# Mutations in a minibinder against a Bacteroidaceae histidine phosphatase family protein

The target is a histidine phosphatase family protein from Bacteroidaceae.

Target sequence: MKELVGEESMYFYVSPFWRTRSTFENIALSFPRNQFEYSEEPRLREQEWGYLRTYAELQQLKKERRDYGIFYFRFPGGEAGTDVYDRINDLLGSLHRDFLREDYPQNCVLITHSLAIRLFVMRWFHLTVEEFEQMRSPKNGQLVILQLNDDTGDYELVTPLEKDGTAVRRSRPIRLL

Starting minibinder sequence: MSDPDDDILDDYLSDDTPEFRAAVNELAALAEAARPETRREIEAERRAYVAGGGKDSYAAFVLRMIRKYPGR

This is the structural model for those sequences.
């Protein structure tokens, strides 16, 4: 990350979870404290998976979710993918306002979970549910980068996210308004 | 092939050992057998852990809950 950002300023939005807090703390060691701002962001938290279950029941739920579709499947007593999508959409509104600040840092960094990343990309680029379901999950520690193209004024996805065995897809143009 | 799909449970089930599986099953059994009031307390603590109240791994959380709510 240091090699990508150099001396540019950053704002970190950190999911309130022990692993994502640890990830932030480790990244922050590479930068002077005056190079970044941060806050915990509860809208970045993982999907709630509901009632206590046995290990076998959890494995069965994973299969059911995969077969039904990640976006619409609801964990009994928990969240559906649509609930996470809704709170990510709400976060996008807040980020849009934050980006309008004159003193907002040069980089926005979200430290969160694979599902939240995929839903963020889905919402940002207005992908269909089918396109979301075909998207590959980022691996732990993988950066997903959206870069502003100064010539077009649009953000581009420079990190491919596709399911194994599918054709590589090009970034799609989006409009920021 | 192991499932490469995003699975939110991977954050919680990454310590896939026989001991961890047994602990997960024991907590589920405790919650199922508990009086309604106690079951609500256990579920509330799990919800708080998931919501970011936890400072440790899910395996450590499960073991704490088993100690706190011993079976019959």
């Amino acid at each position: 990350m240091k090699e990508l950002v150099g001396e540019e300023s950053m704002y970190f939005y950190v999911s309130p979870f022990w692993r994502t807090r640890s990830t932030f703390e480790n990244i922050a060691l590479s930068f002077p404290r005056n190079q970044f701002e941060y806050s915990e962001e509860p809208r970045l938290r993982e999907q709630e998976w509901g009632y206590l279950r046995t290990y076998a029941e959890l494995q069965q739920l994973k299969k059911e979710r995969r077969d039904y579709g990640i976006f619409y499947f609801r964990f009994p007593g928990g969240e559906a993918g649509t609930d996470v999508y809704d709170r990510i959409n709400d976060l996008l509104g807040s980020l849009h306002r934050d980006f309008l600040r004159e003193d907002y840092p040069q980089n926005c960094v979200l430290i969160t979970h694979s599902l939240a990343i995929r839903l963020f990309v889905m919402r940002w680029f207005h992908l269909t549910v089918e396109e979301f379901e075909q998207m590959r999950s980022p691996k732990n520690g993988q950066l997903v980068i959206l870069q502003l193209n100064d010539d077009t004024g649009d953000y581009e996805l420079v990190t491919p996210l596709e399911k194994d065995g599918t054709a590589v897809r090009r970034s799609r143009p989006i409009r920021l308004l | 092939m192991s499932d490469p799909d995003d699975d939110i449970l991977d954050d919680y089930l990454s310590d896939d050992t026989p001991e961890f599986r047994a602990a997960v099953n024991e907590l589920a059994a405790l919650a199922e057998a508990a009086r309604p009031e106690t079951r609500r307390e256990i579920e509330a603590e799990r919800r708080a852990y998931v919501a970011g109240g936890g400072k440790d791994s899910y395996a450590a959380f499960v073991l704490r809950m088993i100690r706190k709510y011993p079976g019959r």

All structures and binding outcomes here come from computational prediction, not from measurement.

## A28F

A28F is predicted to leave binding essentially unchanged, so the starting design remains the parent. In binder helix 2, A28 rests against target R53 and T54. Phenylalanine keeps both contacts and reaches target L52, so the site appears to have room for a ring without rewarding it.

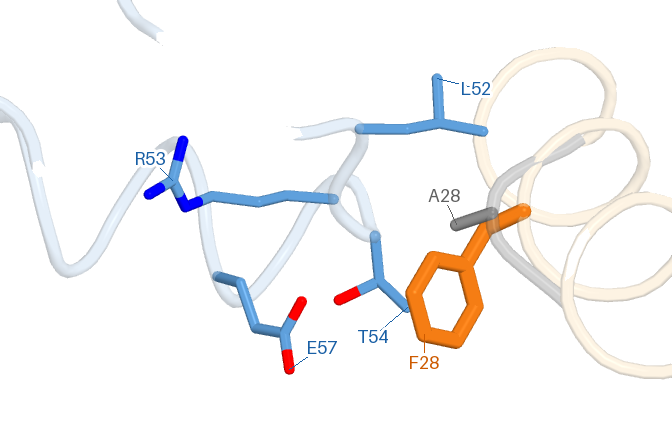
A28F beside target L52, R53, T54 and E57, with the old side chain gray, the new one orange and target residues blue. Only one of the repeated predictions is pictured each time, with dashes for its possible hydrogen bonds; the text counts only contacts that most of the models share.

## A31E

The modelled interface deteriorates sharply with A31E, and the mutation is dropped. Binder A31, in helix 2, only grazes target L52. The mutant cannot be placed reliably on the target, so its contacts are unknown, but a carboxylate may be poorly suited to this nonpolar neighbor.

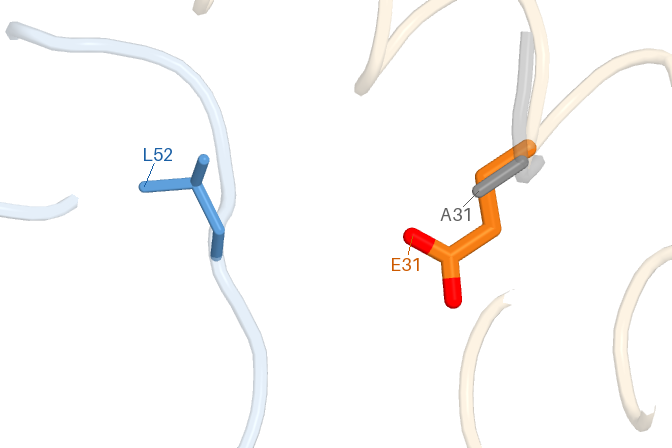
A31E next to target L52.

## V24A/D56E

V24A/D56E is expected to hurt binding and is not kept. Alanine gives up the packing of binder V24, in helix 2, against target T54 and Y55, and binder Y49 loses its contact with target F17. Binder loop residue 56 skims target W18 in either form. Lost packing is the likelier cause, although the mutations are not separated.

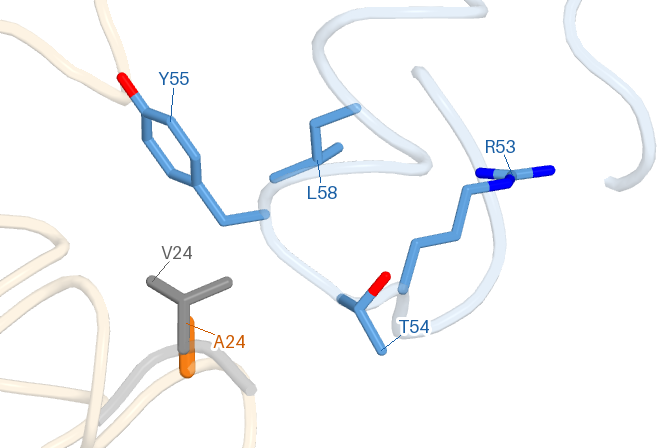
V24A with target R53, T54, Y55 and L58.

## A31V/R47M/A51S

A31V/R47M/A51S is predicted to impair binding, and the parent stands. All three binder positions make only marginal contact in the parent: A31 with target L52, and R47 and A51, in helix 3, with target E48 and P16 respectively. The mutant has no dependable pose, and the loss cannot be assigned to one mutation.

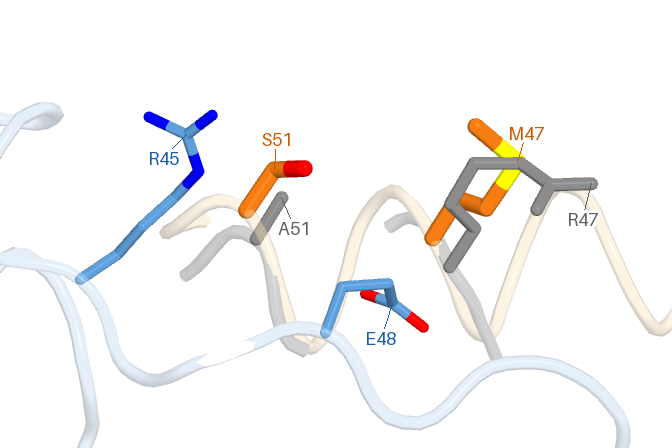
A51S and R47M near target R45 and E48.

## L9Q

With L9Q, the modelled interface is about as good as the parent's, and leucine stays. L9, in binder helix 1, lies against target W49, L58 and K62. Glutamine hydrogen-bonds to W49 and trades L58 for target R65 and F75. The binder shifts, however, and its L13, A28 and E43 lose contacts with target Y55, R53 and L52 respectively, which may cancel the gains.

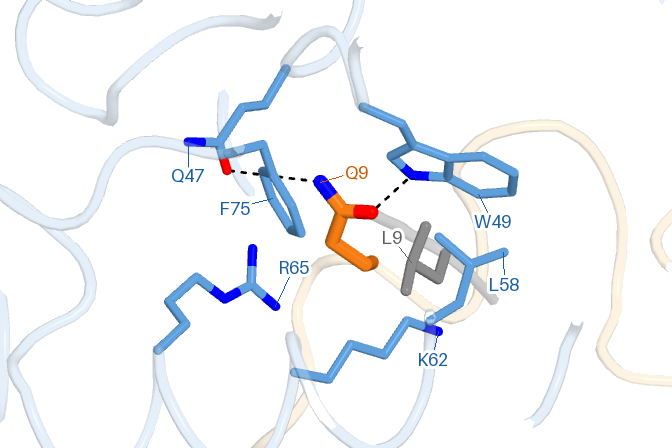
L9Q among target W49, L58, K62, R65 and F75.

## R21H/V24Q/S57I

R21H/V24Q/S57I is expected to hurt binding severely and is discarded. In the parent, binder R21 and V24 both pack against target Y55, while binder loop residue S57 meets target W18. No reliable complex emerges for the mutant. Disturbed packing around Y55 is plausible, but S57I could also contribute.

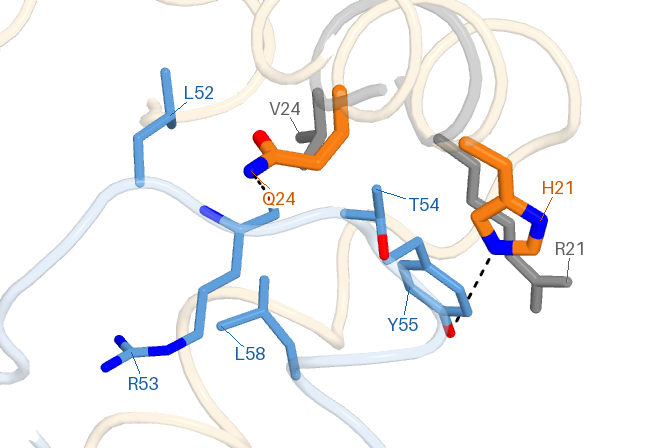
V24Q and R21H with target T54, Y55 and their neighbors.

## P4K/I8Y

Predicted binding holds steady with P4K/I8Y, and the parent is retained. In binder helix 1, I8 contacts target E46, Q47, F75 and L115. Tyrosine keeps only F75 and adds target R65, while binder D11 gains a hydrogen bond to target Q142. Binder position 4 stays peripheral. The new contacts seem to balance the old.

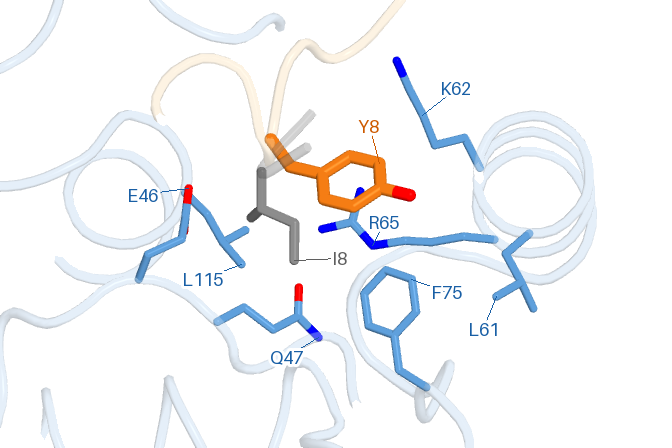
I8Y among target E46, Q47, R65, F75 and L115.

## V24L

V24L is expected to make little difference and is not adopted. Leucine keeps the contact with target Y55 but not T54. Binder R21 gains a hydrogen bond to Y55 as binder L13 loses its packing there, so the larger side chain appears merely to redistribute contacts around that ring.

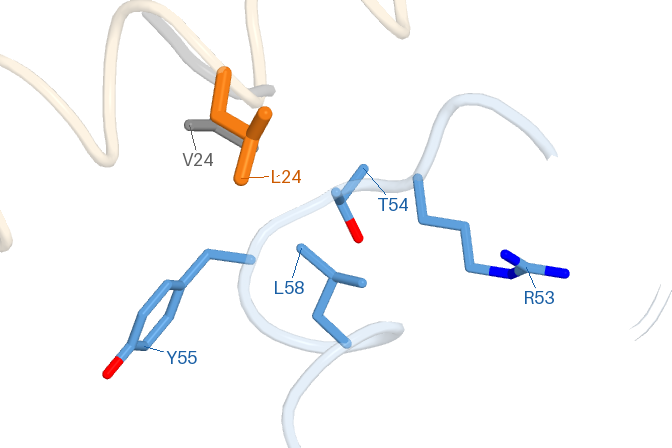
V24L beside target R53, T54, Y55 and L58.

## Y12F/L27R/V50L

Y12F/L27R/V50L is predicted to impair binding greatly, leaving the parent in place. Binder Y12, in helix 1, packs against target F17 and W49; L27, in helix 2, covers target L52; and V50, in helix 3, brushes target E48 and W49. The mutant's placement is uncertain. A charge facing L52 is a possible cause, though L27R is not tested alone.

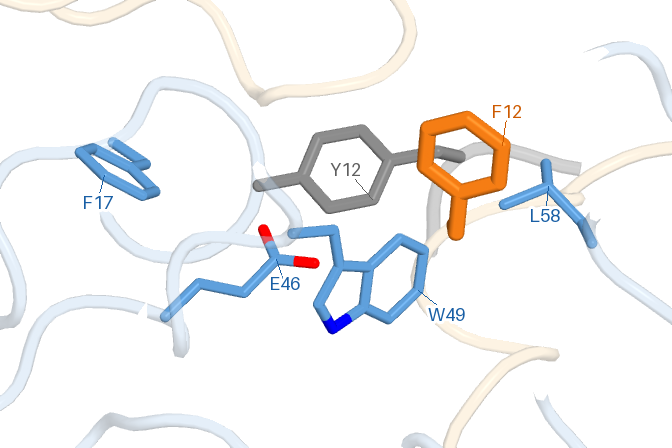
Y12F with target F17, E46, W49 and L58.

## D7L/N25H/G54A

With D7L/N25H/G54A, the modelled interface deteriorates markedly, and none of the mutations is kept. In the parent, D7 in helix 1 lies against target K62, N25 in helix 2 hydrogen-bonds to the backbone of target Y55, and loop residue G54 sits at the edge of the interface. Losing that hydrogen bond or glycine's flexibility could matter, but the mutant gives no trustworthy pose to decide from.

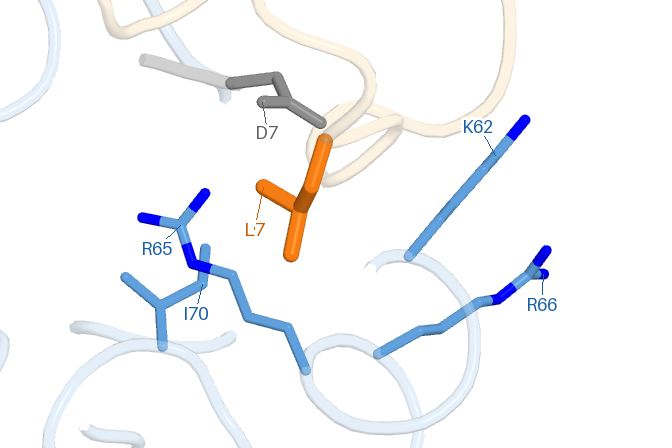
D7L near target K62, R65, R66 and I70.

## Y49W/D56M

Y49W/D56M is expected to hurt binding and is set aside. Binder Y49, in helix 3, packs against target F17 and hydrogen-bonds to target W18, whereas tryptophan finds no consistent partner. Binder position 56 remains marginal, which points to the lost tyrosine contacts as the probable cause.

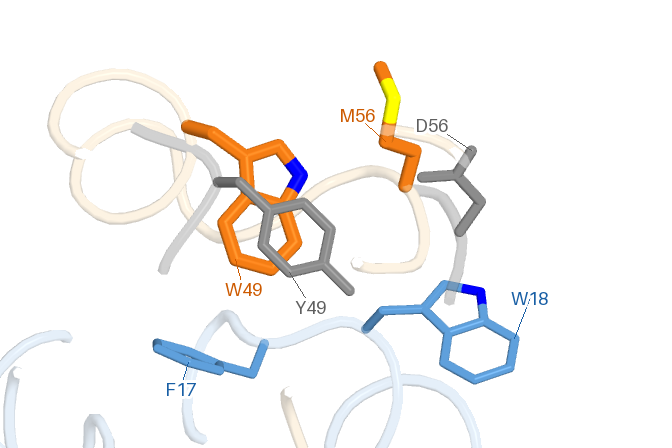
Y49W and D56M beside target F17 and W18.

## I8M/A51G

I8M/A51G has no clear effect on predicted binding, so the parent stays. Methionine retains target Q47 and F75 but releases E46 and L115, and binder position 51 still makes little contact. A new salt bridge from binder D7 to target R118, and packing of binder R46 against target W49, may compensate.

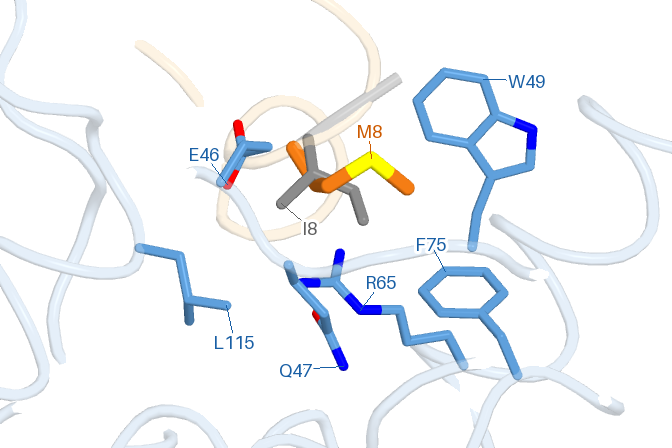
I8M among target E46, Q47, F75 and L115.

## Y12M/A28L/D56E

Y12M/A28L/D56E is predicted to impair binding strongly and is rejected. It removes the binder ring that meets target F17 and W49, adds bulk opposite target R53 and T54, and lengthens a peripheral loop side chain. Without a reliable model of the mutant complex, the contacts do not explain the loss.

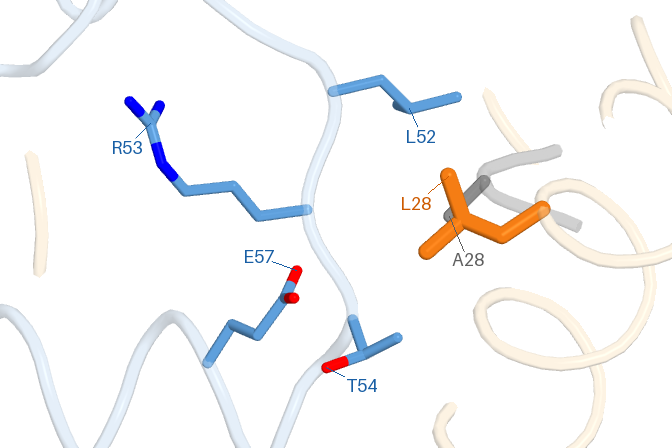
A28L with target L52, R53, T54 and E57.

## F20Y

F20Y is predicted to improve binding, and this mutant becomes the parent. F20, in binder helix 2, has no stable target contact, but tyrosine packs against target Y55. Binder L13 gains a backbone hydrogen bond to Y55 and contact with target Q59, and binder L9 reaches target L61. Binder D11 also no longer sits near the like charge of target E46. The added hydroxyl thus seems to act partly by settling neighboring residues.

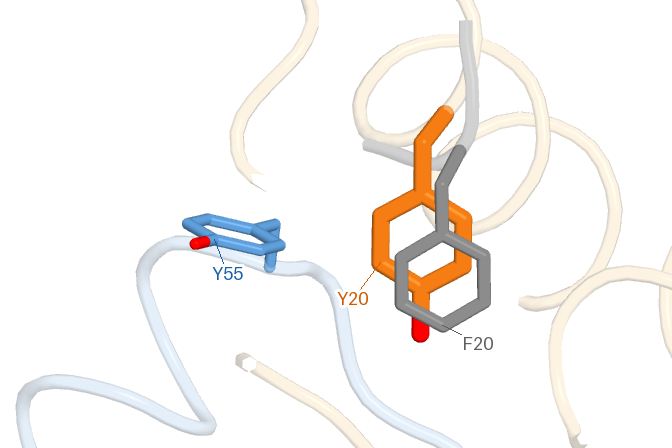
F20Y next to target Y55.

## D5I/Y12M

The modelled interface improves greatly with D5I/Y12M, and both helix 1 mutations are carried forward. Binder D5 hardly reaches target S137, whereas isoleucine packs against target W49 and R65. Methionine gives up the hydrogen bond that Y12 makes to W49 in this parent, but keeps the packing and adds target L58.

The binder shifts: its D3 forms a salt bridge with target R65 and its P4 meets target S114 and S137, while its D6 and D7 lose contacts. Nonpolar cover for W49 may explain the gain, though neither mutation is isolated. Y12M also appears in the rejected Y12M/A28L/D56E, so that loss probably reflects the other mutations or the different parent.

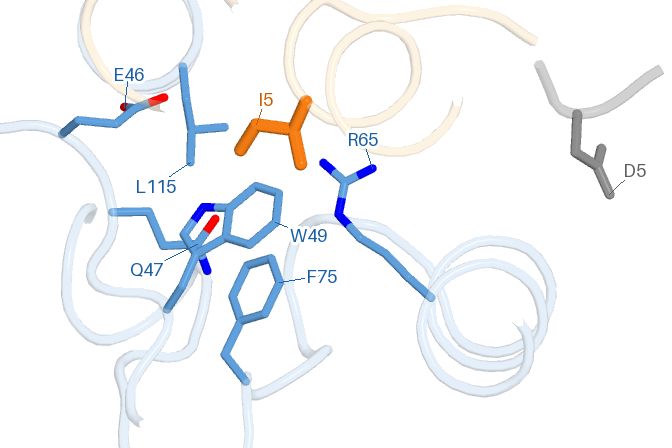
D5I near target W49, R65 and F75, with the old binder laid onto the new pose.

## A28M/R47P

A28M/R47P is expected to hurt binding badly and is dropped. In this parent, binder R47 forms a salt bridge with target E48, and binder A28 still meets target R53 and T54. The mutant cannot be positioned with confidence. Proline removes the charge and may distort helix 3, making it the stronger suspect, especially as position 28 tolerates phenylalanine in the starting design.

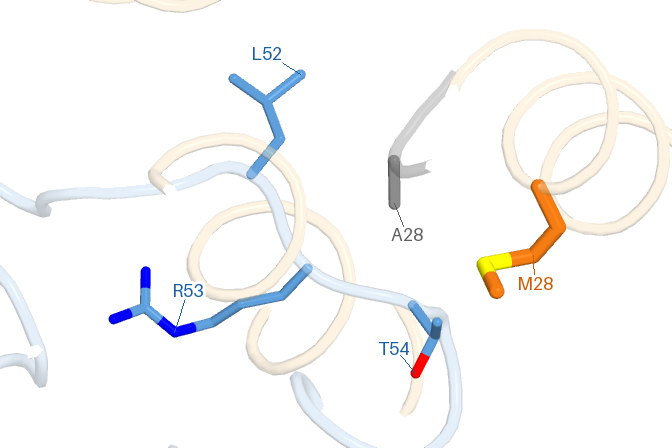
A28M beside target L52, R53 and T54, with the mutant laid onto the parent's pose.

## L9F/D10N/A51D

L9F/D10N/A51D is expected to help binding and becomes the parent. In binder helix 1, phenylalanine extends the contacts of L9 with target W49 and K62 to L58, L61 and F75, and N10 replaces a salt bridge to K62 with a hydrogen bond. In helix 3, D51 keeps alanine's contact with target F17 and adds a salt bridge to target R19 and hydrogen bonds to the backbone of W18 and R19.

Binder A28 gains target L52, while binder P4 and R47 lose packing against target S137 and E48 respectively. Fuller nonpolar packing and the new polar anchor may both contribute.

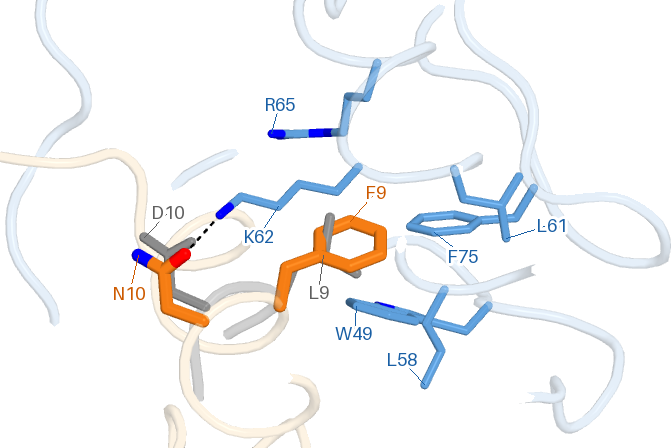
L9F and D10N among target W49, L58, L61, K62 and F75.

## D51W

D51W is predicted to impair binding, so aspartate stays. Tryptophan spreads over target F17, R45, E46 and E48 and hydrogen-bonds to the backbone of target Q47. It forfeits the salt bridge and hydrogen bonds at target W18 and R19, and binder R47 loses F17. Matched charge and hydrogen bonding appear to be worth more here than a broad aromatic surface.

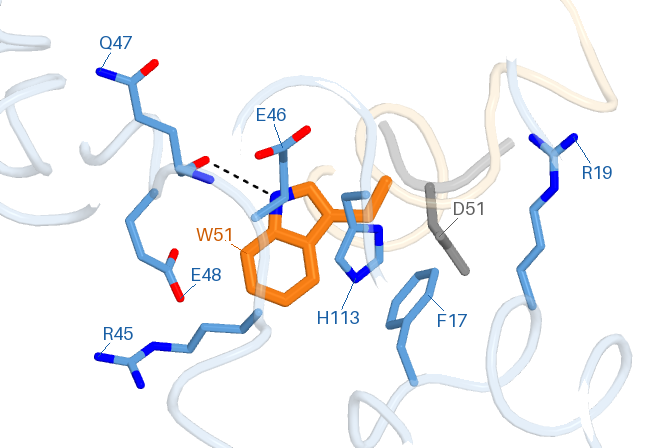
D51W with target F17, R19, R45, E46, Q47 and E48.

## The final design

The best design is D5I/L9F/D10N/Y12M/F20Y/A51D. Its interface is modelled with confidence, and it is predicted to bind far better than the starting design.

Final sequence: MSDPIDDIFNDMLSDDTPEYRAAVNELAALAEAARPETRREIEAERRAYVDGGGKDSYAAFVLRMIRKYPGR

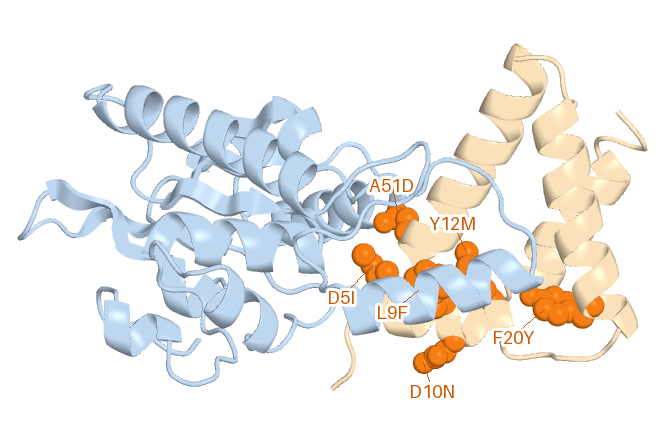
The whole final complex, with the target pale blue, the binder pale orange and side chains that differ from the start as orange spheres.

## What the target wants from a binder

The predictions favor nonpolar side chains around target W49, L58, L61 and F75, supplied by binder I5, I8, F9 and M12. Polar partners flank them, with binder D3 meeting target R65 and binder N10 meeting target K62. Target Y55 is a second center, favoring tyrosine at binder position 20, packing from L13, R21 and V24, and a hydrogen bond from N25 to its backbone. Target L52 takes nonpolar cover from binder L27, A28, A31, I42 and F61. On helix 3, the models favor complementary charges: binder R47 for target E48, and binder D51 for target R19.

Single mutants argue against glutamate at binder position 31 and tryptophan in place of D51. Combined mutants suggest, less firmly, avoiding charge at position 27, alanine or glutamine at 24, tryptophan at 49 and proline within helix 3. Extra bulk alone, as in A28F and V24L, brings no predicted gain.